# Minibinder mutations against an AroM family protein

The target is an AroM family protein from Eubacteriales.

Target sequence: MKRMGLITIGQSPRLDILSDIESVFDEDAELLQRGALDKLTQAELAALTPNEGETVLVSCLRDGTAVTMAEERVIGLLQTCIAELESEGVACILFLCTGDFKDRLTAKVPLIYPNRILTGLLPALCEDHKLIVMVPDQEQAADAVAQWESLGLETQVVPISPYEGSQEDFSTAAESIKESEGSYVLLDCMGYTSKMKHLVESISGKIVILPRTLSASIVQVLIS

Starting binder: SALRILRALAEGDFDDGFDEDLALMERFFEQARETGDRELARAVLRALLAHFHYYGHNADSAENLERAERLYELIAEVRPWFARQ

In silico complex, binder last:
């Protein structure tokens, strides 16, 4: 039996993510969760708002409200989450975001980054070298294109928020990619759900990669 | 039997009788804890996870968010107990 840590860059618990991934883990696994924003006041939250030119992260508050924040200002908060989870004896820590914090965070246990799993996997899966990517915020589109094209994938980006997008918005997004080349759609955020994956698949006919269930499945295999 | 009831809860209509369903799952967990019945605790956990899956995906209202939170609190008691048996 093992304890594992889950870190969100927003506020914990992420009940939406947990409800999608709990069944992936063995019934006797213990899942401990921390959020970078858990202990912040409203004034401290406001101070995280990105300035021009800063790398933007998107997540949600405990009430489901979408939040944007400057990546640089949350690194220290994430480091605190790691320390707390380690003090509780977790065997590894899974990040509940697709951000990559390599070389910026330290830990005594493995830190598992969904982004690193995806960047290793998708170039191998996409034989035609084409990828469709949904991102939460228009401001992330240029970085997404740069990332996936640097890995050899011709990339089409569709901005749509997993926190504020309606079912109709996802249906419209899925319709818009029906005629696109490429067999794979990446929902490039841990906030996208199994319902969104199913909806996009059923309308677009594409194969949809859902980071939350994919990364959880890999962790379960590693800690078995 | 308790196992049959819990299986029906795991497969049932989640919109009706949430408070009654939760109370029933709480009672069955207490029974499992008192008797050391690991199979009963597993059935409770599965029913809780099914409800949690439903309300977590539909946490677009304060009521459903509160229900997901209550389910999670009980899961957080049941899972570690089940793991130690």
């Amino acid at each position: 039996m093992k304890r594992m840590g889950l870190i969100t860059i927003g506020q914990s618990p992420r009940l939406d993510i947990l409800s999608d991934i709990e069944s992936v883990f063995d019934e006797d696994a213990e899942l401990l969760q921390r959020g970078a924003l858990d202990k912040l006041t409203q004034a401290e939250l406001a101070a995280l708002t990105p300035n021009e030119g800063e790398t933007v992260l998107v997540s949600c508050l405990r009430d489901g409200t979408a939040v944007t924040m400057a990546e640089e200002r949350v690194i220290g908060l994430l480091q605190t989450c790691i320390a707390e989870l380690e003090s509780e004896g977790v065997a590894c820590i899974l990040f509940l975001c697709t951000g990559d914090f390599k070389d910026r965070l330290t830990a005594k246990v493995p830190l598992i980054y969904p982004n690193r799993i995806l960047t290793g996997l998708l170039p191998a899966l996409c034989e035609d070298h084409k990828l469709i990517v949904m991102v939460p915020d228009q401001e992330q589109a240029a970085d997404a294109v740069a990332q996936w094209e640097s890995l050899g994938l011709e990339t089409q980006v569709v901005p749509i928020s997993p926190y504020e997008g309606s079912q109709e918005d996802f249906s419209t997004a899925a319709e818009s990619i029906k005629e696109s080349e490429g067999s794979y759609v990446l929902l490039d955020c841990m906030g996208y759900t199994s319902k969104m994956k199913h909806l996009v698949e059923s309308i677009s006919g594409k194969i949809v990669i859902l980071p939350r269930t994919l990364s959880a499945s890999i962790v379960q295999v590693l800690i078995s | 039997s308790a196992l049959r009831i819990l299986r029906a809860l795991a497969e049932g209509d989640f919109d009706d009788g949430f408070d009654e369903d939760l109370a029933l799952m709480e009672r069955f967990f207490e029974q499992a804890r008192e008797t050391g019945d690991r199979e009963l605790a597993r059935a409770v956990l599965r029913a809780l996870l099914a409800h949690f899956h439903y309300y977590g995906h539909n946490a677009d209202s304060a009521e459903n968010l509160e229900r997901a939170e209550r389910l999670y609190e009980l899961i957080a008691e049941v899972r570690p107990w089940f793991a130690r048996q």

All structures and binding effects described here came from computation, not experiment.

## Helices 3 and 4 along the target surface

Step 1 applied G56R+Y72K to the starting binder, the first template (the best design so far). Binder Gly56 had grazed target Leu15, Asp16 and Ser19, while Tyr72 lay against target Pro13, Leu15 and Leu18. The pair was predicted to be very harmful, leaving no reliable binding pose. Crowding at 56 or a charge on the nonpolar patch could explain this.

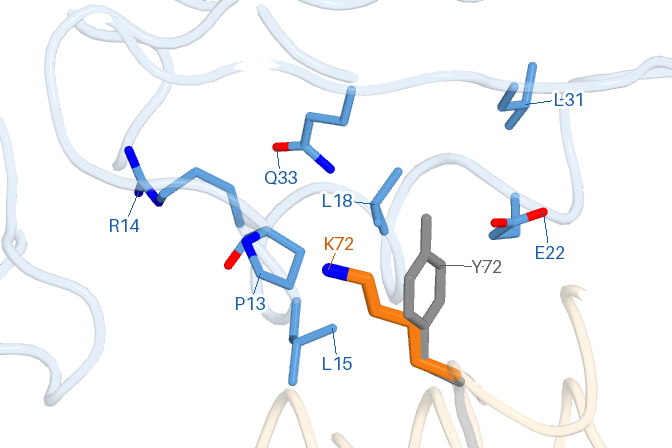
Y72K overlaid on the template's pose near target Pro13, Leu15 and Leu18, with old side chains gray, new ones orange and target residues blue throughout the close-ups. Throughout, dashed lines are the polar contacts of just the one model drawn; some don't hold up in repeat predictions, and the text doesn't count them.

Step 2, R79K, replaced an arginine that formed a salt bridge with target Glu22 and hydrogen-bonded to the Asp26 and Ala29 backbone. It was predicted to be harmless but no gain, so the template stayed. Lysine kept the Glu22 and Ala29 bonds, suggesting that a long, positive side chain sufficed.

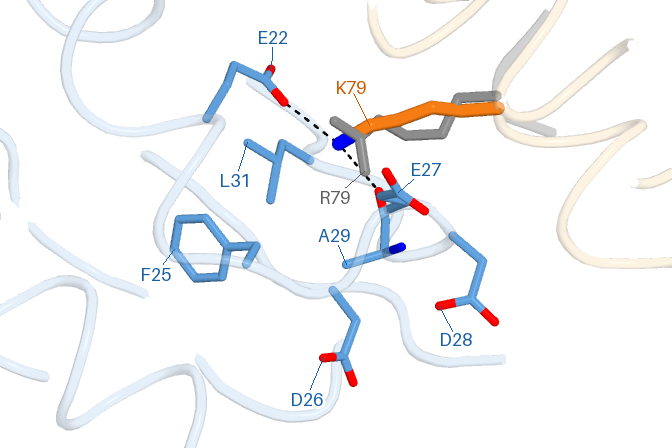
R79K beside target Glu22, Asp26 and Ala29.

In step 3, F52A+R84W changed a phenylalanine nestled among target Leu15, Leu18, Ser19 and Glu22, and an arginine that only brushed Glu30. The prediction was severe harm, with no dependable pose. Lost packing at 52 seemed the likelier cause, though it was not tested alone.

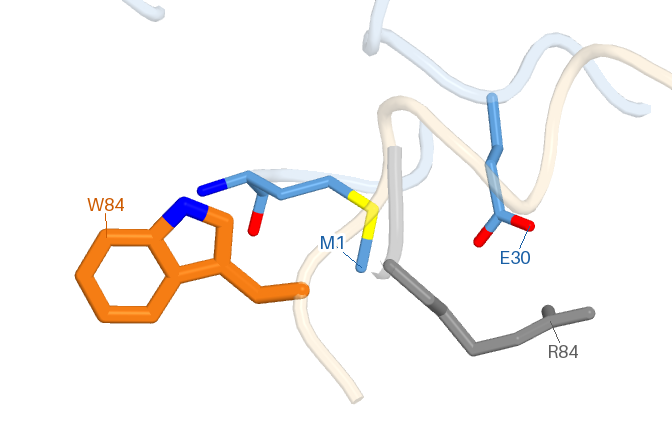
R84W overlaid on the template's pose near target Met1 and Glu30.

Step 4 tried H57R, where histidine had hydrogen-bonded to target Asp20 and rested against Thr193 and Lys195. The swap came out harmless in the prediction and was not kept. Arginine merely grazed Ser19, while binder Pro80 picked up target Glu30. The histidine's contacts therefore appeared dispensable.

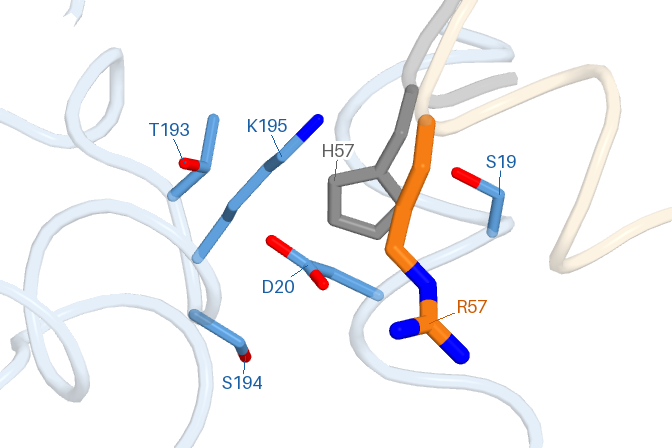
H57R near target Ser19, Asp20, Thr193 and Lys195.

Step 5, Y72L+R79Y, altered both the ring over target Leu15 and Leu18 and the arginine paired with Glu22. Together they were predicted to be highly harmful, and the binder found no trustworthy placement. Tyrosine cannot form a salt bridge and leucine covers less surface, so either could have contributed.

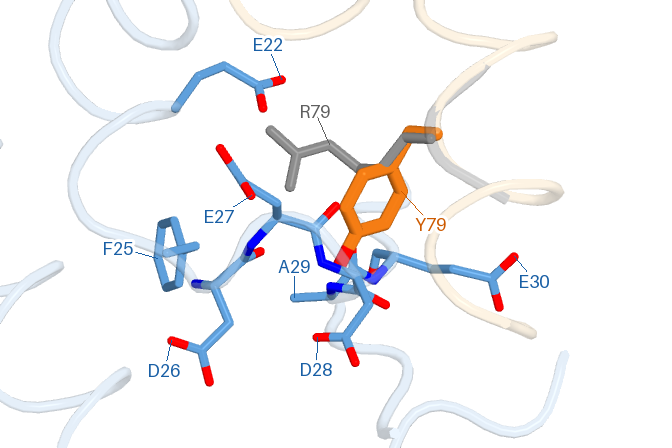
R79Y overlaid on the template's pose near target Glu22, Asp26 and Ala29.

Step 6 combined Y72I+F82Y. Tyr72 had covered the target's leucine patch, and Phe82 had leaned on target Glu27 and Asp28. This variant was predicted to be harmful, and its pose was uncertain. Every replacement of Tyr72 had now fared poorly, hinting that its ring mattered, but each had come with a second mutation.

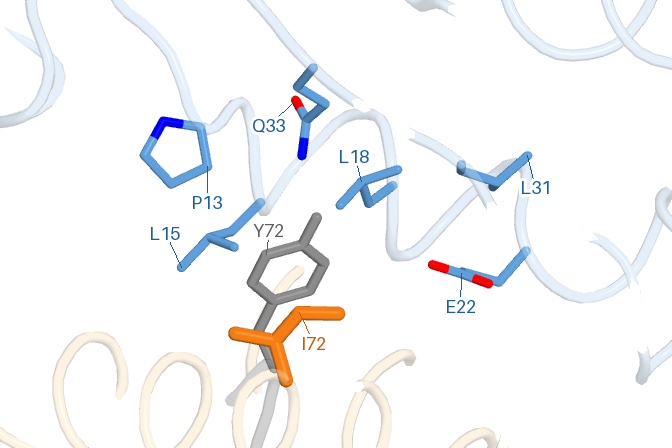
Y72I beside target Pro13, Leu15 and Leu18.

Step 7, H53N+H57S, replaced histidines that hydrogen-bonded to the target's Ser19 backbone and to Asp20, respectively. Harm was predicted, with no clear pose. Since His57 had been replaceable earlier, asparagine may have lacked reach at 53, or losing both bonds may have been too much.

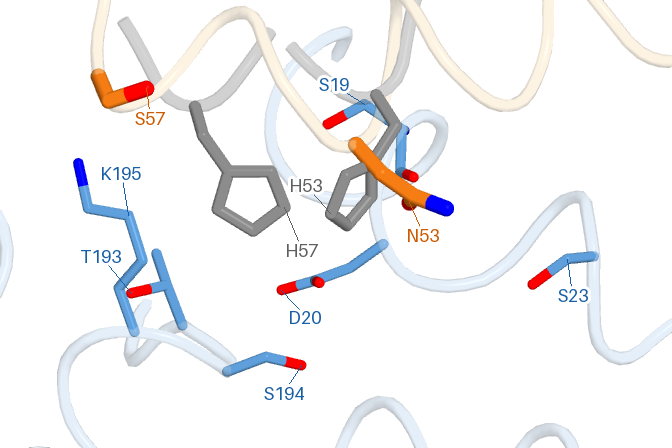
H53N+H57S overlaid on the template's pose near target Ser19, Asp20 and Thr193.

## The target's acidic loop and neighbouring helix

Step 8 made R42K+A83F. Binder Arg42 had formed a salt bridge with target Glu27, and Ala83 sat against Asp28. The mutations were predicted to be very harmful, and no convincing complex emerged. Lysine preserves the charge, so its shorter reach or the bulk at 83 may have been responsible.

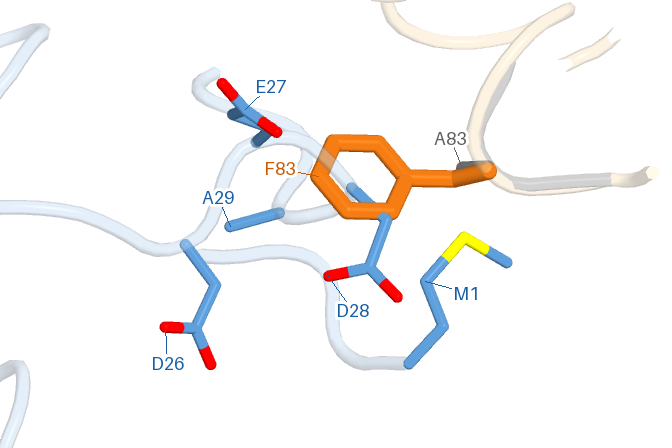
A83F overlaid on the template's pose near target Asp26, Glu27 and Asp28.

Step 9, R79N, returned to the arginine linking target Glu22 with the loop backbone. This single mutation was predicted to be severely harmful, leaving the pose unresolved. Asparagine is short and neutral. Set beside the tolerated lysine, it suggested that position 79 needed length, positive charge or both.

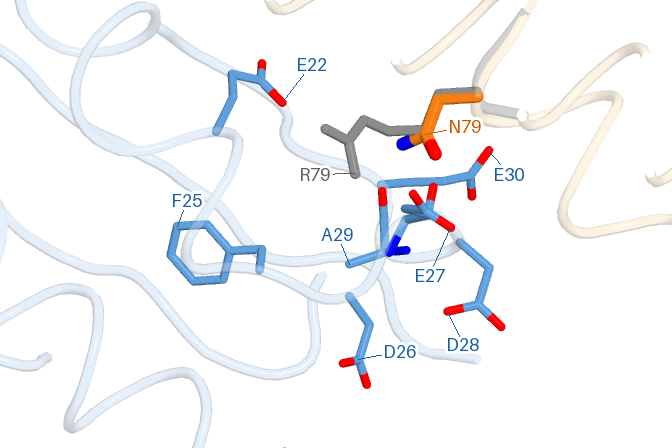
R79N overlaid on the template's pose near target Glu22, Asp26 and Ala29.

In step 10, F52Y+A83G changed the ring against target Leu15 and Leu18 and the alanine touching Asp28. The predicted effect was strongly harmful, again without a credible pose. A hydroxyl may have fitted badly at 52, or glycine may have loosened helix 4.

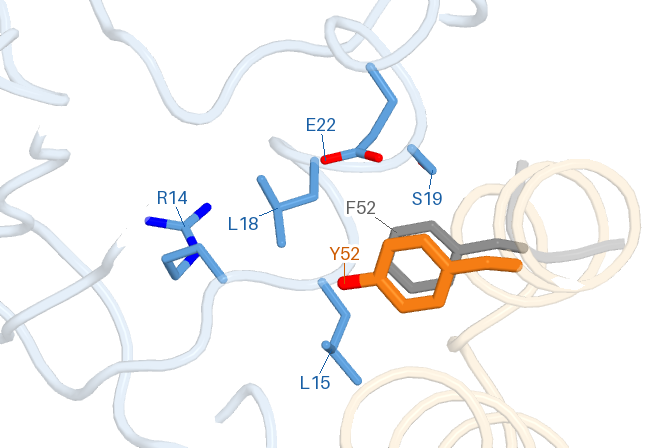
F52Y among target Leu15, Leu18, Ser19 and Glu22.

Step 11, R79K+R84K, exchanged the arginine bound to target Glu22 and the one skimming Glu30. The pair was predicted to be harmless, without displacing the template. Lys79 again held Glu22 and the Ala29 backbone. Lys84 made no lasting contact, so that position probably contributed little.

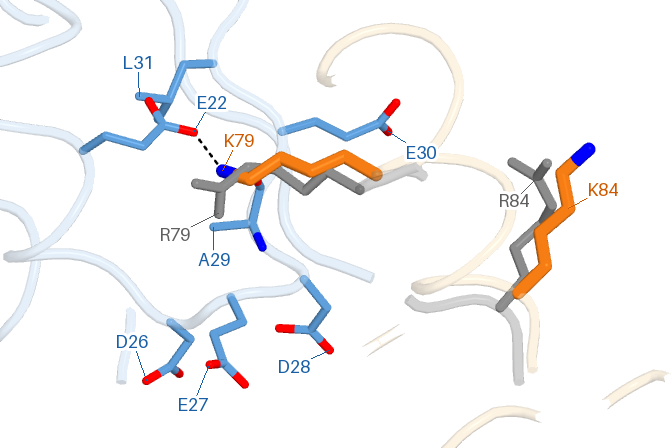
R79K+R84K near target Glu22, Ala29 and Glu30.

Step 12, F82A, removed the ring resting on target Glu27 and Asp28. It was predicted to be harmful, and the pose became unreliable. Acidic side chains still offer carbon atoms to pack against, and alanine was presumably too small to cover them.

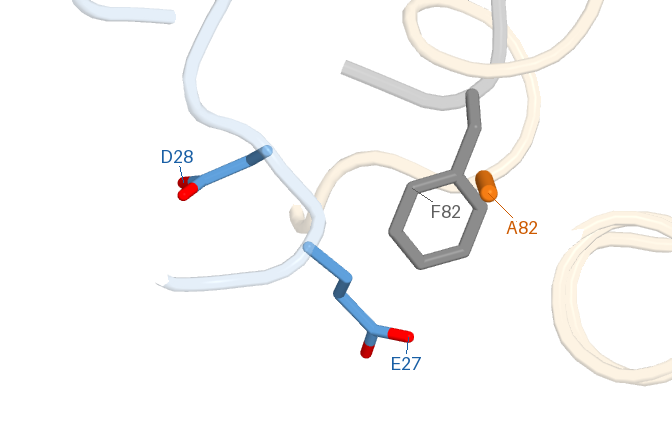
F82A beside target Glu27 and Asp28.

## The binder's loop and the contacts around target Glu22

Step 13 introduced A59I at a loop position with no steady target contact. The mutation was predicted to be very helpful and became part of the template. Ile59 only grazed target Asp16. Elsewhere, binder Arg38 replaced Arg46 in a salt bridge to Glu27, Leu49 and Pro80 reached target Ser23 and Glu30, and Ala83 left Asp28. These shifts did not clearly explain so large a gain, though a bulkier, branched residue may have steadied the loop.

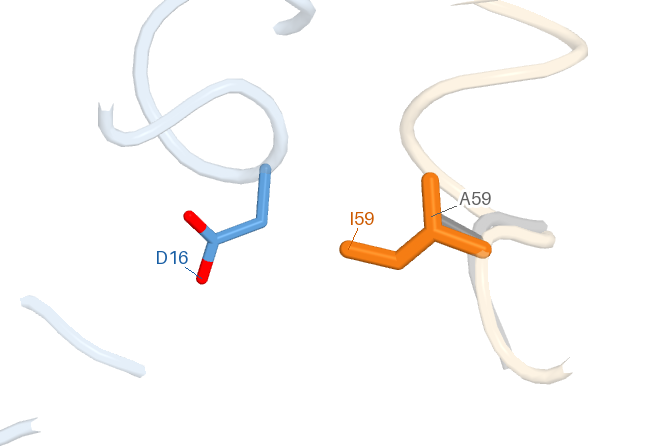
A59I near target Asp16.

Step 14, I75Y, enlarged a helix 4 residue that had lightly touched target Glu22. Against the new template, it was predicted to be very harmful. Tyrosine did pack against Glu22 and hydrogen-bond to it, and binder Arg46 and Arg79 gained contacts with Glu27. However, Phe52 lost Glu22, Leu49 lost Ser23 and Arg38 lost Glu27. The ring may have pushed helix 3 out of position.

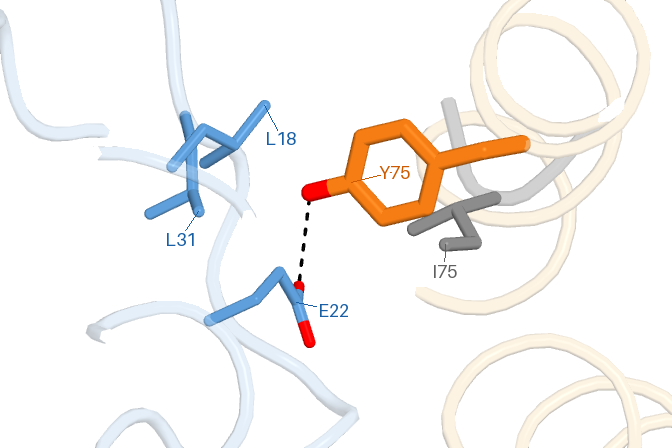
I75Y near target Leu18, Glu22 and Leu31.

Step 15 made L49Q+H53Q. Leu49 had lain against target Glu22 and Ser23, and His53 had bonded to the Ser19 backbone. Predicted to be helpful, the pair joined Ile59 in the template. Gln49 kept the packing and added hydrogen bonds to Glu22's side chain and backbone. Gln53 rested on Ser19 and bonded to Asp20 and Ser194. Binder Ile75 also settled against Glu22, while Tyr72, Arg79 and Pro80 lost packing with Pro13, Ala29 and Glu30, respectively. Long, flexible amides probably suited this polar surface, although neither mutation could be credited alone.

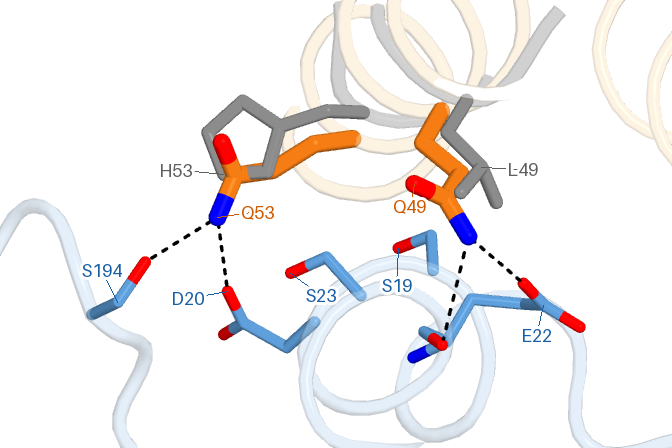
L49Q+H53Q among target Ser19, Asp20, Glu22, Ser23 and Ser194.

## Helix positions near the target's leucine patch

Step 16, F52L+E69Q, changed the phenylalanine spanning target Leu15 to Glu22 and a glutamate lying against Leu15. The prediction was harmless, and the template was retained. Leu52 kept Leu18, Ser19 and Glu22 but lost Leu15, which binder Gln69 and now Ala68 touched. Tyr72 regained Pro13 and binder Leu65 reached target Asp63, while Arg38 lost its salt bridge. A sizeable nonpolar residue thus seemed adequate at 52, at least in this setting.

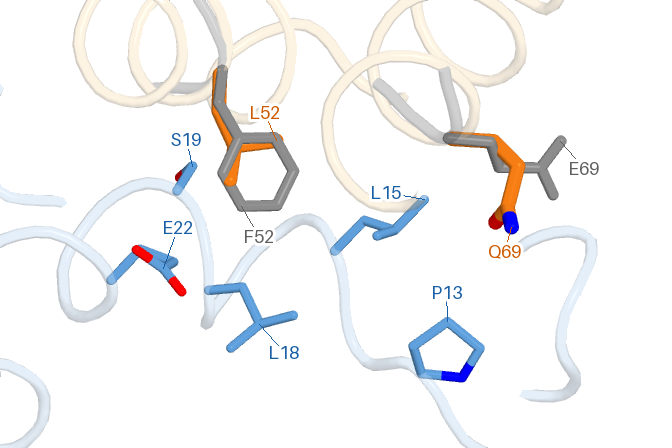
F52L+E69Q near target Leu15, Leu18, Ser19 and Glu22.

Step 17 tried E73G, at a helix 4 position without a stable target contact. It was predicted to be harmless and was not adopted. Glycine made no contact either, though binder Arg79 and Ala83 gained packing with target Glu22 and Glu30. Lying outside the interface probably made the position tolerant.

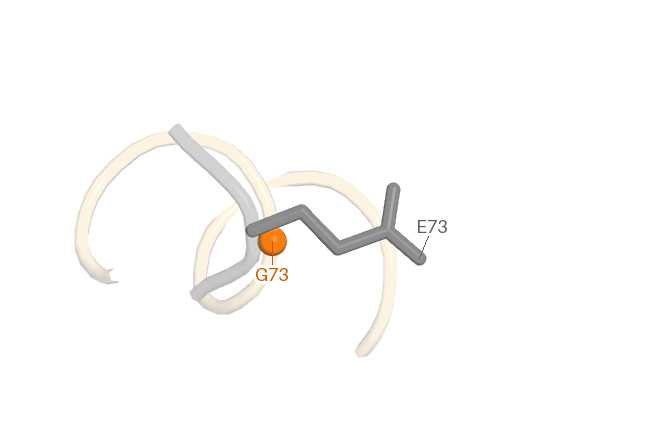
E73G, with no target residue close enough to draw.

## What the target wants from a binder

The best design carried L49Q+H53Q+A59I. It had a confidently modelled interface and was predicted to bind far better than the start.

Final binder: SALRILRALAEGDFDDGFDEDLALMERFFEQARETGDRELARAVLRALQAHFQYYGHNIDSAENLERAERLYELIAEVRPWFARQ

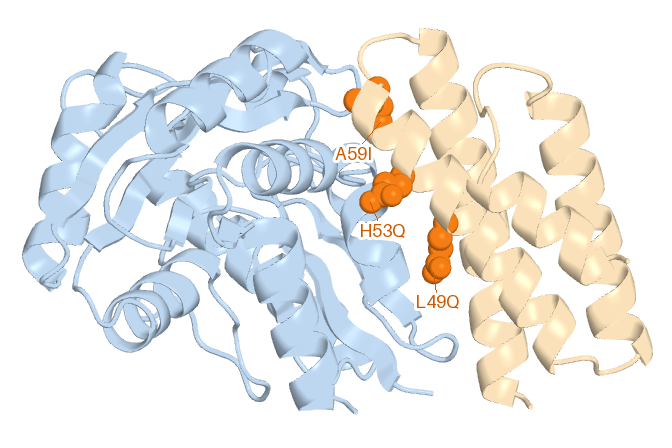
The final complex, with the target pale blue, the binder pale orange and the side chains that differ from the start as orange spheres.

The predictions favored a long, positive residue at binder position 79, arginine or lysine, to link target Glu22 with the loop backbone. They also favored keeping Phe82 against Glu27 and Asp28, where Arg38, Arg42 and Leu45 likewise met Glu27. At target Leu15 and Leu18, they supported phenylalanine or leucine at 52 and retaining Tyr72, although that evidence came from paired mutations. The gains came from isoleucine at 59 and from glutamines together at 49 and 53, facing target Asp20, Glu22 and Ser194. Positions 57, 73 and 84 each tolerated a change.

The clearest things to avoid, by these predictions, were asparagine at 79, alanine at 82 and tyrosine at 75, where a new hydrogen bond came with lost contacts nearby. Alanine or tyrosine at 52, replacements of Tyr72 and changes at 83 remained suspect, having appeared only in harmful pairs.